# Substitutions in a nanobody against an EthD domain-containing protein

This site on an EthD domain-containing protein from Mycobacteriales posed a mixed chemical problem. A helical stretch and a neighbouring loop displayed nonpolar side chains among polar and acidic ones, so a binder had to cover greasy surface while finding partners for any charges it buried.

Target sequence: MSAAVLFAWSSPTSQETDAEFNQWYDTVHAPQVKEAIGTEVRLNRYLLSEPNADNAATVPRYLAVYEFSDTDVATAHAALMGAFKGRKFDMSPTIDSKAGSMQWYTPVQ

Starting nanobody: QVQLVESGGGLVQVGGSLRLSCVVSGSISYFYIMGWYRQAPGKRREMVADIYSSGRTNYAGSVKGRFTISRDNAKKTSYLQMNNVKPEDTGVYYCRLVASKRYWGQGTQVTVSS

A model of the two together, with the target as the first chain:
């Protein structure tokens, strides 16, 4: 059972960079996030699918759901921020630096 | 096991040219970032250039316009063409590969003489 969950939103800079963005995310970025947190992590990625066409995004938007078995939000967040400050990420120019966000959750039960 | 083997280092005169090569051996994903870092005596290791599987490149400001990184995906090899070298380019040049893990070569010495 997961102790904490991270919802990490990200987007490529355009439709044209989408393929390279996903290759980078899956091959380089996700493993570096998992390494930074340092515990068993389950990852599932989702493409935003907006049923109301009036709300459709012009570039793809992705949600990465990281589930952590053996840590809490405070510890995982500190580890992730420490890795950013320590320059532990090889960032791609294909990610839109202004489009991202992160939310942290714990089980209700 | 993944290994990186650099070659092509040596002595070069100011204003001259030198080409470094890095060959990847072992099994790796089809997408990976290759790069070159360097370290002068008494200084921190610094990025020189990166190249993505797509061919997209990134350069340190100090080498832009003088150095060119390229790769041959079929041979799993990256190249650093160093032109118009300066004394400050002297150092140990390390090949770097990034995929699910980070890998470093053993380094090759480049010495720019006047």
């Amino acid at each position: 059972m997961s102790a904490a969950v991270l919802f990490a939103w990200s987007s490529p800079t355009s439709q044209e960079t989408d393929a390279e963005f996903n290759q980078w995310y899956d091959t380089v970025h996700a493993p570096q996030v998992k390494e930074a947190i340092g515990t068993e992590v389950r990852l599932n990625r989702y493409l935003l699918s907006e049923p109301n066409a009036d709300n459709a995004a012009t570039v793809p938007r992705y949600l990465a759901v990281y589930e952590f078995s053996d840590t809490d939000v405070a510890t995982a967040h500190a580890a992730l921020m420490g890795a950013f400050k320590g320059r532990k990420f090889d960032m791609s120019p294909t990610i839109d630096s202004k489009a991202g966000s992160m939310q942290w959750y714990t089980p209700v039960q | 096991q993944v290994q990186l083997v650099e070659s092509g280092g040596g002595l070069v005169q100011v204003g001259g040219s030198l080409r470094l090569s890095c060959v990847v051996s072992g099994s790796i994903s089809y997408f990976y970032i290759m790069g070159w870092y360097r370290q002068a005596p008494g200084k921190r290791r610094e990025m020189v250039a990166d190249i993505y599987s797509s061919g997209r490149t990134n350069y340190a400001g100090s080498v832009k316009g003088r150095f060119t990184i390229s790769r041959d995906n079929a041979k799993k090899t990256s190249y650093l063409q160093m032109n118009n070298v300066k004394p400050e380019d002297t150092g140990v040049y390390y090949c770097r590969l990034v995929a699910s893990k980070r890998y470093w070569g053993q380094g090759t010495q480049v010495t720019v003489s006047s």

Numbering runs sequentially along each chain, not by an antibody scheme. All structures and changes in binding described here were predicted, and none was measured.

The starting nanobody met the target's helix, around Glu20 to Val28, mainly with CDR1. CDR2 reached Glu20 and the target's loop at Met91 to Pro93, while CDR3 spanned the helix and Asp90. Each trial modified the best design so far, called the reference, and its substitutions were kept only if it outperformed that design. Substituted residues always belong to the binder, and the residues they touched to the target.

## Trial 1: F31L, V98I, S100M

Phe31 in CDR1 lay against the target's Gln23, Trp24, Thr27 and Val28. In CDR3, Val98 touched Val28 and Asp90, and Ser100 made a main-chain hydrogen bond with Thr27. The variant was predicted to be a much worse binder. It had no reliable pose, but leucine may have covered the helix less well than a flat ring.

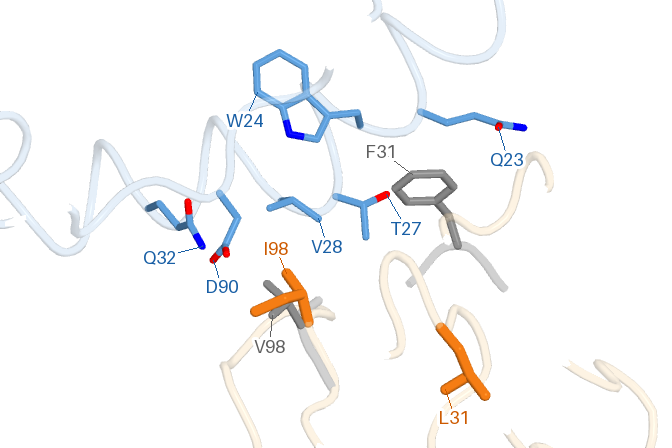
F31L and V98I laid onto the earlier pose near Trp24, Val28 and Asp90, with old side chains gray, new ones orange and target residues blue. Throughout, dashed lines are the polar contacts of just the one model drawn; the text follows the consensus of the predictions, so the two can differ.

## Trial 2: Y30D, R56S, S100R

Tyr30 in CDR1 hydrogen-bonded to the target's Gln23, Arg56 in CDR2 formed a salt bridge with Glu20, and Ser100 held the Thr27 backbone. In the model, this variant engaged the target more strongly, and it became the reference.

Asp30 hydrogen-bonded to Thr27, Arg100 kept the main-chain bond, and Ser56 gave up the salt bridge. CDR1 also rearranged: the binder's Phe31 largely withdrew, while its Tyr32 settled against Trp24 and hydrogen-bonded to Glu20. A ring that both covered the helix and satisfied the carboxylate may have outweighed the lost bridge.

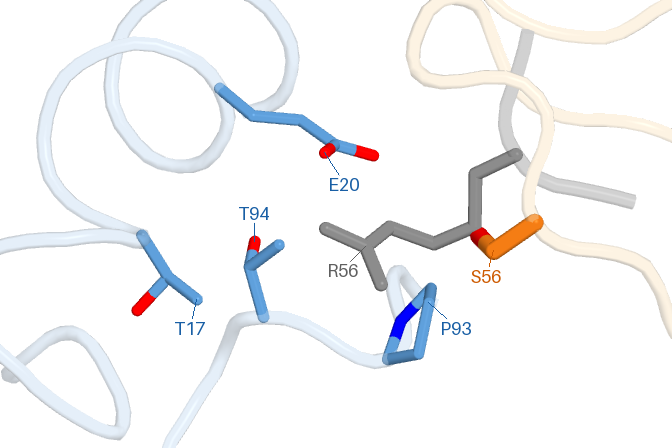
R56S beside the target's Thr17, Glu20, Pro93 and Thr94.

## Trial 3: D30S, R96L, R100Y

Asp30 and the backbone of Arg100 hydrogen-bonded to the target's Thr27, and Arg96 in CDR3 paired with Asp90. Predicted binding deteriorated sharply, and no dependable complex emerged. Leucine cannot balance a carboxylate, so R96L was a plausible culprit, though it was not tested alone.

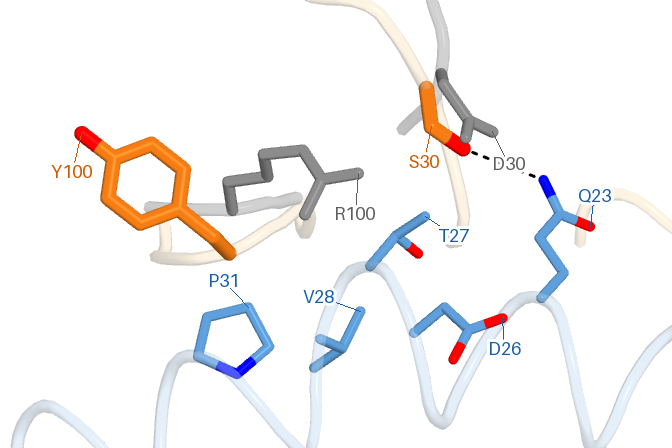
R100Y and D30S near the target's Gln23, Thr27 and Pro31.

## Trial 4: F31L, V98I, R100S

Phe31 now only grazed the target's Gln23, Val98 still touched Val28 and Asp90, and Arg100 bonded to Thr27. Computed affinity declined steeply, leaving the pose uncertain. Serine at 100 had served in the starting design, so suspicion fell on the pair shared with trial 1. Isoleucine may have crowded the space that valine filled.

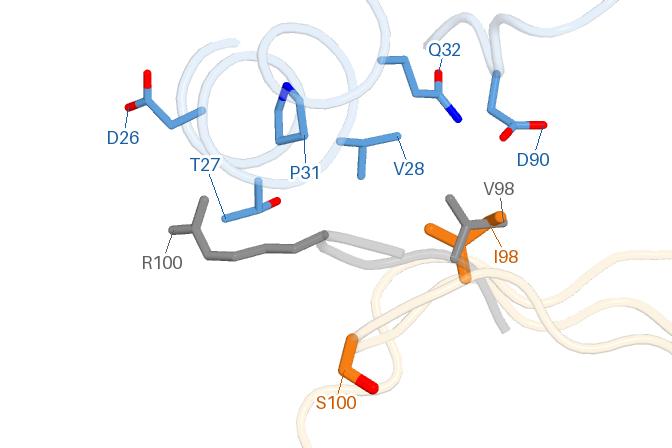
V98I and R100S near the target's Thr27, Val28 and Asp90.

## Trial 5: Y32L, Y52V, S54N

The binder's Tyr32 covered the helix and hydrogen-bonded to the target's Glu20 and Ser92. In CDR2, Tyr52 rested on Pro93 and Ser54 bonded to Glu20. With these substitutions, the target was expected to be held far more weakly. No convincing pose remained, perhaps because smaller aliphatic side chains replaced neither the rings' breadth nor the hydroxyl of Tyr32.

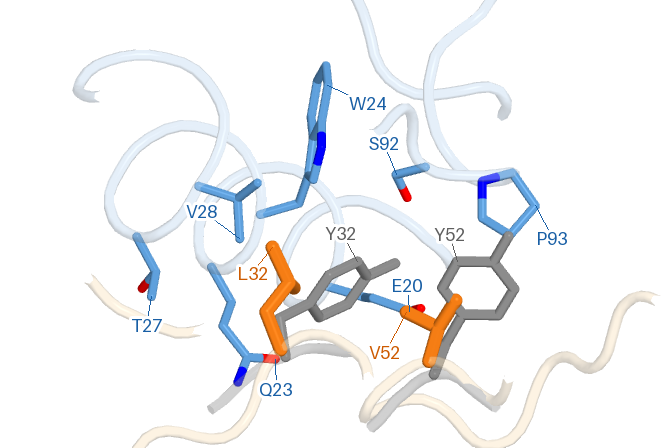
Y32L and Y52V laid onto the earlier pose near the target's Glu20, Trp24 and Pro93.

## Trial 6: S56N, A99L, R102Q

Ser56 brushed the target's Glu20 and Pro93, and Ala99 brushed Thr27 and Val28. Arg102 in CDR3 formed a salt bridge with Asp90 and a hydrogen bond to the Lys88 backbone. The predicted outcome was a large loss, without a settled binding mode. Glutamine can donate hydrogen bonds, but it lacks the charge and reach that probably suited arginine to this loop.

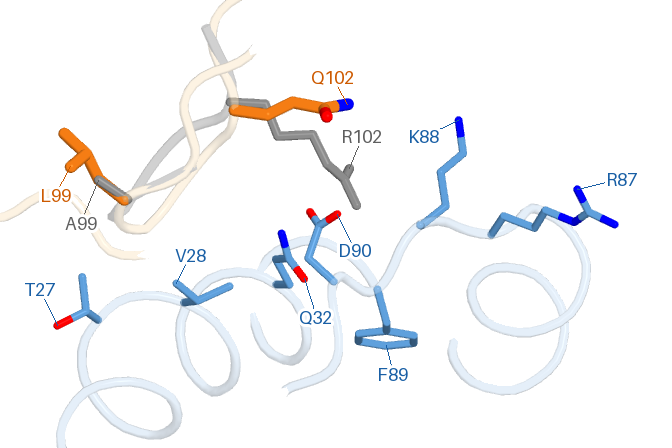
R102Q and A99L laid onto the earlier pose near the target's Val28, Lys88 and Asp90.

## Trial 7: I33N, A99N, R102H

Ile33 in CDR1 touched the target's Asp90, Ala99 skimmed the helix, and Arg102 gripped Lys88 and Asp90. This was probably a much worse binder, and it could not be placed reliably. Histidine, short and mostly neutral, seemed a poor stand-in for arginine, although either asparagine could also have contributed.

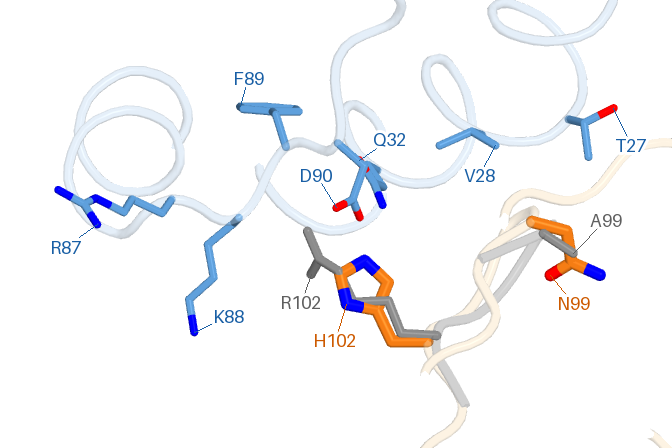
R102H and A99N laid onto the earlier pose near the target's Thr27, Lys88 and Asp90.

## Trial 8: Y52L, S53R, S54T

In CDR2, Tyr52 lay on the target's Pro93, Ser53 hydrogen-bonded to Gln23, and Ser54 to Glu20. The variant was predicted to engage the target far less strongly, and its placement was doubtful. Aromatic rings stack well on proline, so losing one may have mattered, as may the added bulk at both serines.

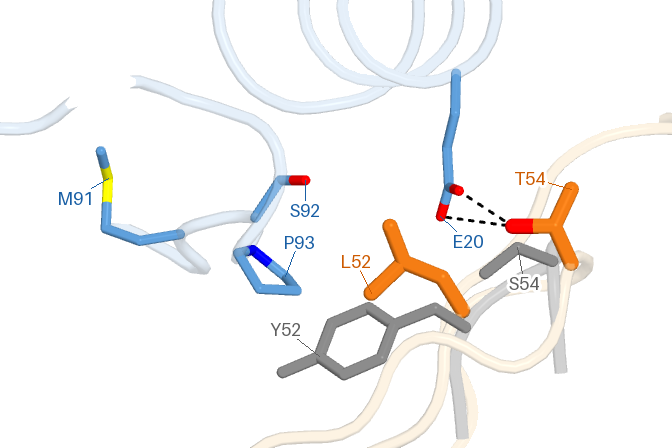
Y52L and S54T near the target's Glu20, Ser92 and Pro93.

## Trial 9: F31Y, S56R, R100A

Phe31 had only a glancing contact with the target's Gln23, as did Ser56 with Glu20 and Pro93. Arg100 bonded to Thr27 through its backbone. Predicted binding improved, and this variant became the reference.

The binder's Tyr31 lay across Gln23, Trp24, Thr27 and Val28 and hydrogen-bonded to Glu20, while its Tyr32 released that glutamate and Asp30 lost its bond to Thr27. Arg56 restored the Glu20 salt bridge and touched Pro93 and Thr94. Ala100 kept the main-chain bond, and Tyr52 regained one to the Met91 backbone. The gain plausibly came from having both a tyrosine hydroxyl and a positive charge at Glu20, though neither was isolated.

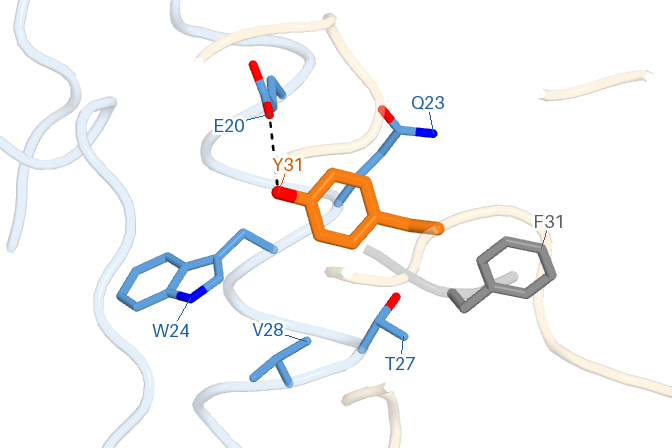
F31Y against the target's Glu20, Gln23, Trp24, Thr27 and Val28.

## Trial 10: S54K, R56T, V98Y

Ser54 and Arg56 both engaged the target's Glu20, and Val98 sat against Val28 and Asp90. Modelled affinity fell far below the reference, with no trustworthy pose. Moving the positive charge to position 54 apparently did not compensate, and tyrosine may have been too large at 98.

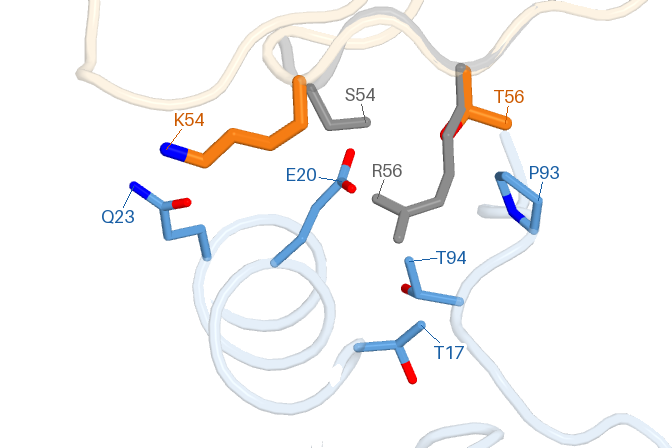
R56T and S54K laid onto the earlier pose near the target's Glu20, Pro93 and Thr94.

## Trial 11: I33L, Y52S, A99S

Ile33 touched the target's Val28, Tyr52 covered Ser92 and Pro93 while bonding to Met91, and Ala99 lay at the edge of the helix. The variant was expected to hold the target much more weakly. Its pose was unresolved, but serine would presumably have left the proline uncovered.

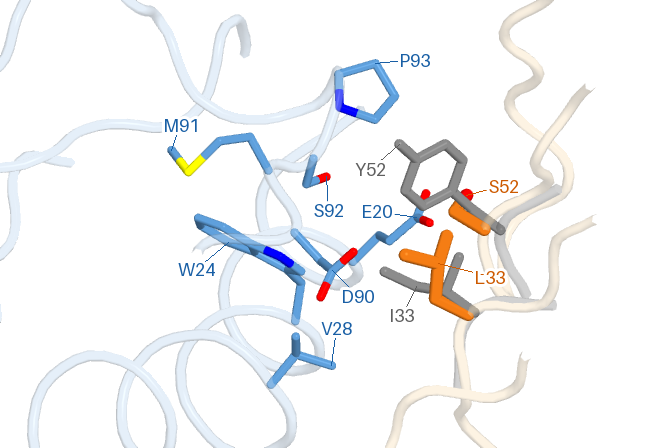
Y52S and I33L laid onto the earlier pose near the target's Val28, Met91 and Pro93.

## Trial 12: S29T, S54N, A100P

Ser29 in CDR1 grazed the target's Thr27, Ser54 bonded to Glu20, and Ala100 paired with the Thr27 backbone. The computed result was a heavy loss.

Thr29 leaned on Thr27, and Asn54 retained the bond to Glu20. Pro100 touched the target's Val28 and Pro31 and made a backbone hydrogen bond to Gln32, but the bond to Thr27 was gone. Proline has no amide hydrogen and constrains the chain, so it may have spoiled a pairing worth more than the added contacts.

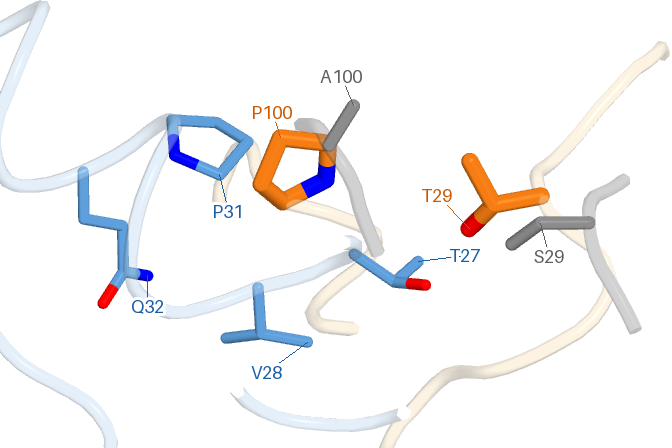
A100P and S29T near the target's Thr27, Val28, Pro31 and Gln32.

## Trial 13: I28V, Y52F, A99S

The binder's Ile28 in CDR1 had no persistent contact, and Ala99 had only slight ones. Tyr52 covered the target's Ser92 and Pro93 and bonded to the Met91 backbone. This was probably a neutral change, and the reference stayed.

Phe52 lost the hydrogen bond but kept the packing, Val28 and Ser99 of the binder remained peripheral, and Ala100 picked up the target's Pro31. The ring at 52 therefore seemed to matter more than its hydroxyl. The tolerance of A99S also pointed to Y52S or I33L as the trouble in trial 11.

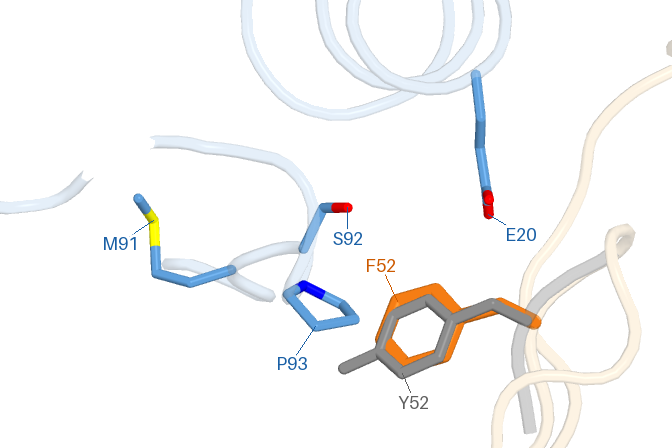
Y52F beside the target's Met91, Ser92 and Pro93.

## Trial 14: A99S, A100G, R102K

Ala99 skimmed the target's helix, Ala100 bonded to Thr27, and Arg102 held Lys88 and Asp90. The variant was predicted to engage the target far less strongly and found no secure pose. Lysine kept the charge but lacked the branched guanidinium that could serve both partners, and glycine may have loosened CDR3.

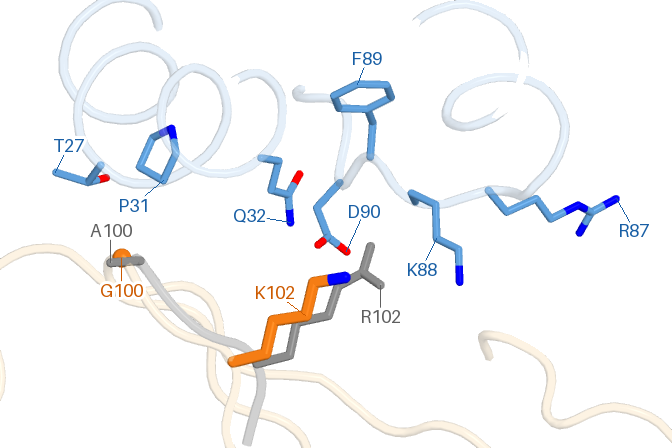
R102K and A100G near the target's Thr27, Lys88 and Asp90.

## Trial 15: Y52N, V98H, R102K

Tyr52 covered the target's Pro93, Val98 touched Val28 and Asp90, and Arg102 bridged Lys88 and Asp90. Modelled binding deteriorated badly, with no credible arrangement. Polar replacements probably suited neither the proline nor the valine, and the lysine at 102 clouded any attribution.

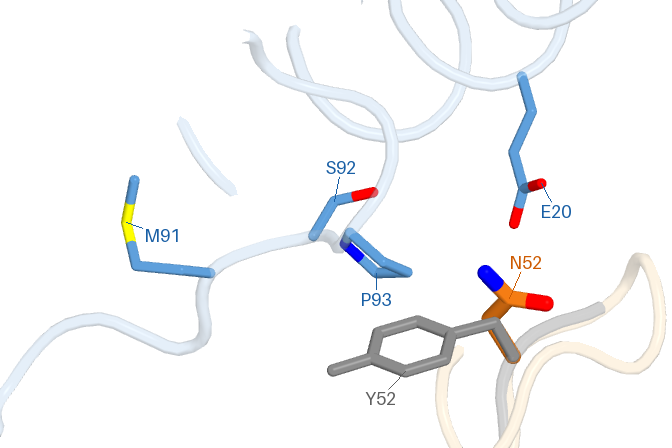
Y52N laid onto the earlier pose near the target's Met91, Ser92 and Pro93.

## Trial 16: S29L, I33F, V98N

Ser29 lightly touched the target's Thr27, while Ile33 and Val98 both met Val28. Predicted affinity dropped steeply, and the pose was unreliable. Enlarging one partner of Val28 while making the other polar may have disrupted a snug hydrophobic cluster.

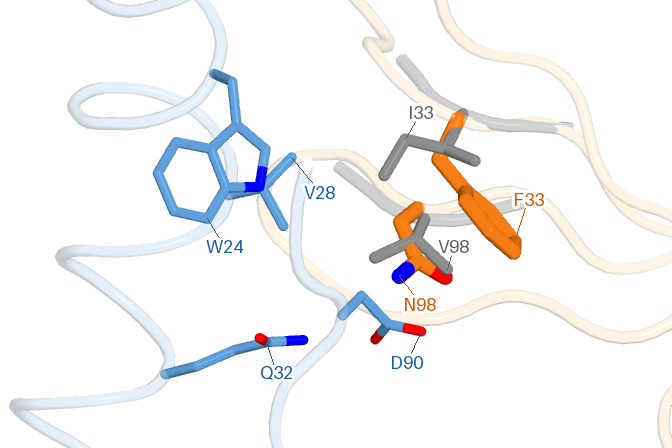
V98N and I33F laid onto the earlier pose near the target's Trp24, Val28 and Asp90.

## Trial 17: Y31K, Y52V, S53G

The binder's Tyr31 covered the helix and bonded to the target's Glu20, Tyr52 covered Pro93, and Ser53 brushed Glu20. The target was expected to be held far more weakly, and no definite complex formed in the model. Lysine could in principle pair with glutamate, but that seemed unlikely to repay the removal of both rings.

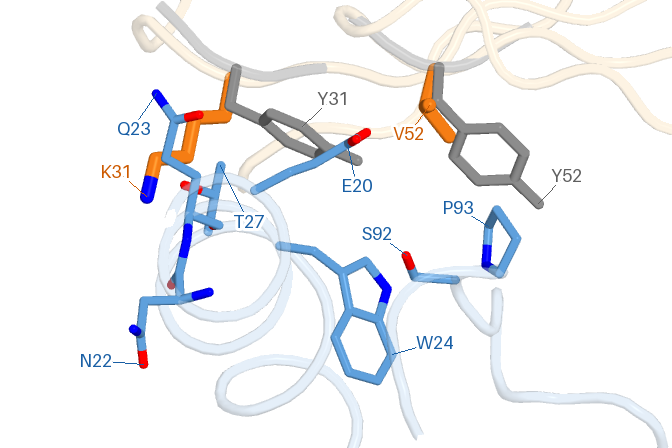
Y31K and Y52V laid onto the earlier pose near the target's Glu20, Trp24 and Pro93.

## Trial 18: S54K, R56T, R96Y

Ser54 hydrogen-bonded to the target's Glu20, Arg56 formed a salt bridge with it, and Arg96 formed one with Asp90. The predicted outcome was a large loss.

Lys54 touched Glu20 without making a salt bridge, Thr56 touched only Pro93, and Tyr96 made no lasting contact. Arg102 also lost its bond to the Lys88 backbone. Small packing gains by Tyr52 and Ala100 apparently could not offset weaker pairing at both carboxylates.

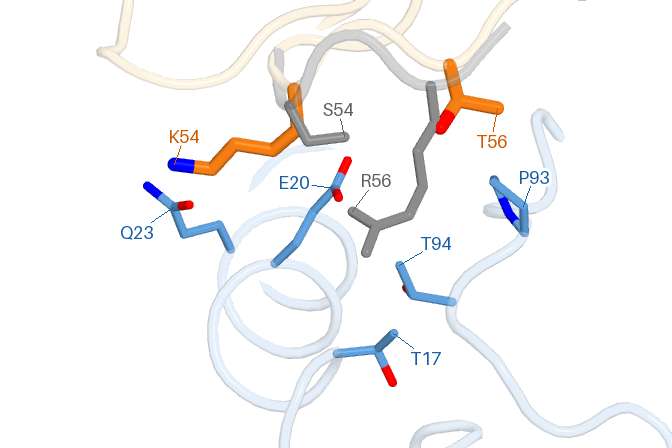
R56T and S54K near the target's Thr17, Glu20 and Pro93.

## What the target wants from a binder

The best design came from trial 9 and differed from the start by Y30D, F31Y and S100A. It was predicted to bind far better than the starting nanobody, with a confidently modelled interface.

Final nanobody: QVQLVESGGGLVQVGGSLRLSCVVSGSISDYYIMGWYRQAPGKRREMVADIYSSGRTNYAGSVKGRFTISRDNAKKTSYLQMNNVKPEDTGVYYCRLVAAKRYWGQGTQVTVSS

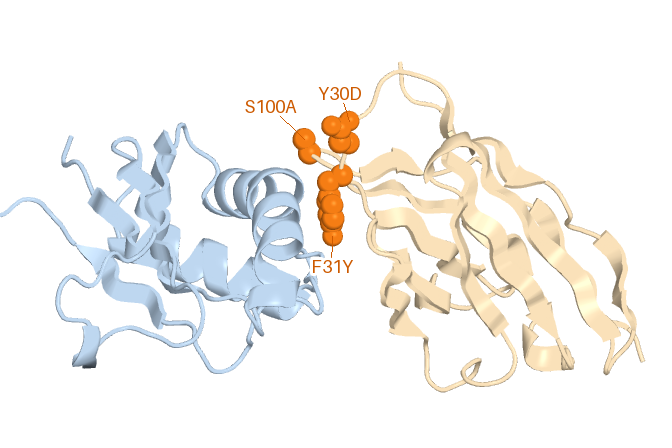
The final complex, with the target pale blue, the binder pale orange and side chains that differ from the start as orange spheres.

The predictions favored a CDR1 tyrosine, finally at 31, that covered the target's helix around Trp24 and offered its hydroxyl to Glu20, supported there by the binder's Ser54 and Arg56. They favored an aromatic ring at 52, tyrosine or phenylalanine, over the target's Pro93. The compact, branched Ile33 and Val98 suited the target's Val28, while arginines at 96 and 102 suited Asp90, the latter also holding the Lys88 backbone. Position 100 seemed to serve mainly through its main-chain bond to Thr27, which serine, arginine and alanine all preserved.

Because substitutions always came in groups, these preferences remain inferences. The predictions argued against nonaromatic residues at 31 or 52, bulkier or polar ones at 33 or 98, proline at 100, and replacing either arginine that faced Asp90, even with lysine at 102.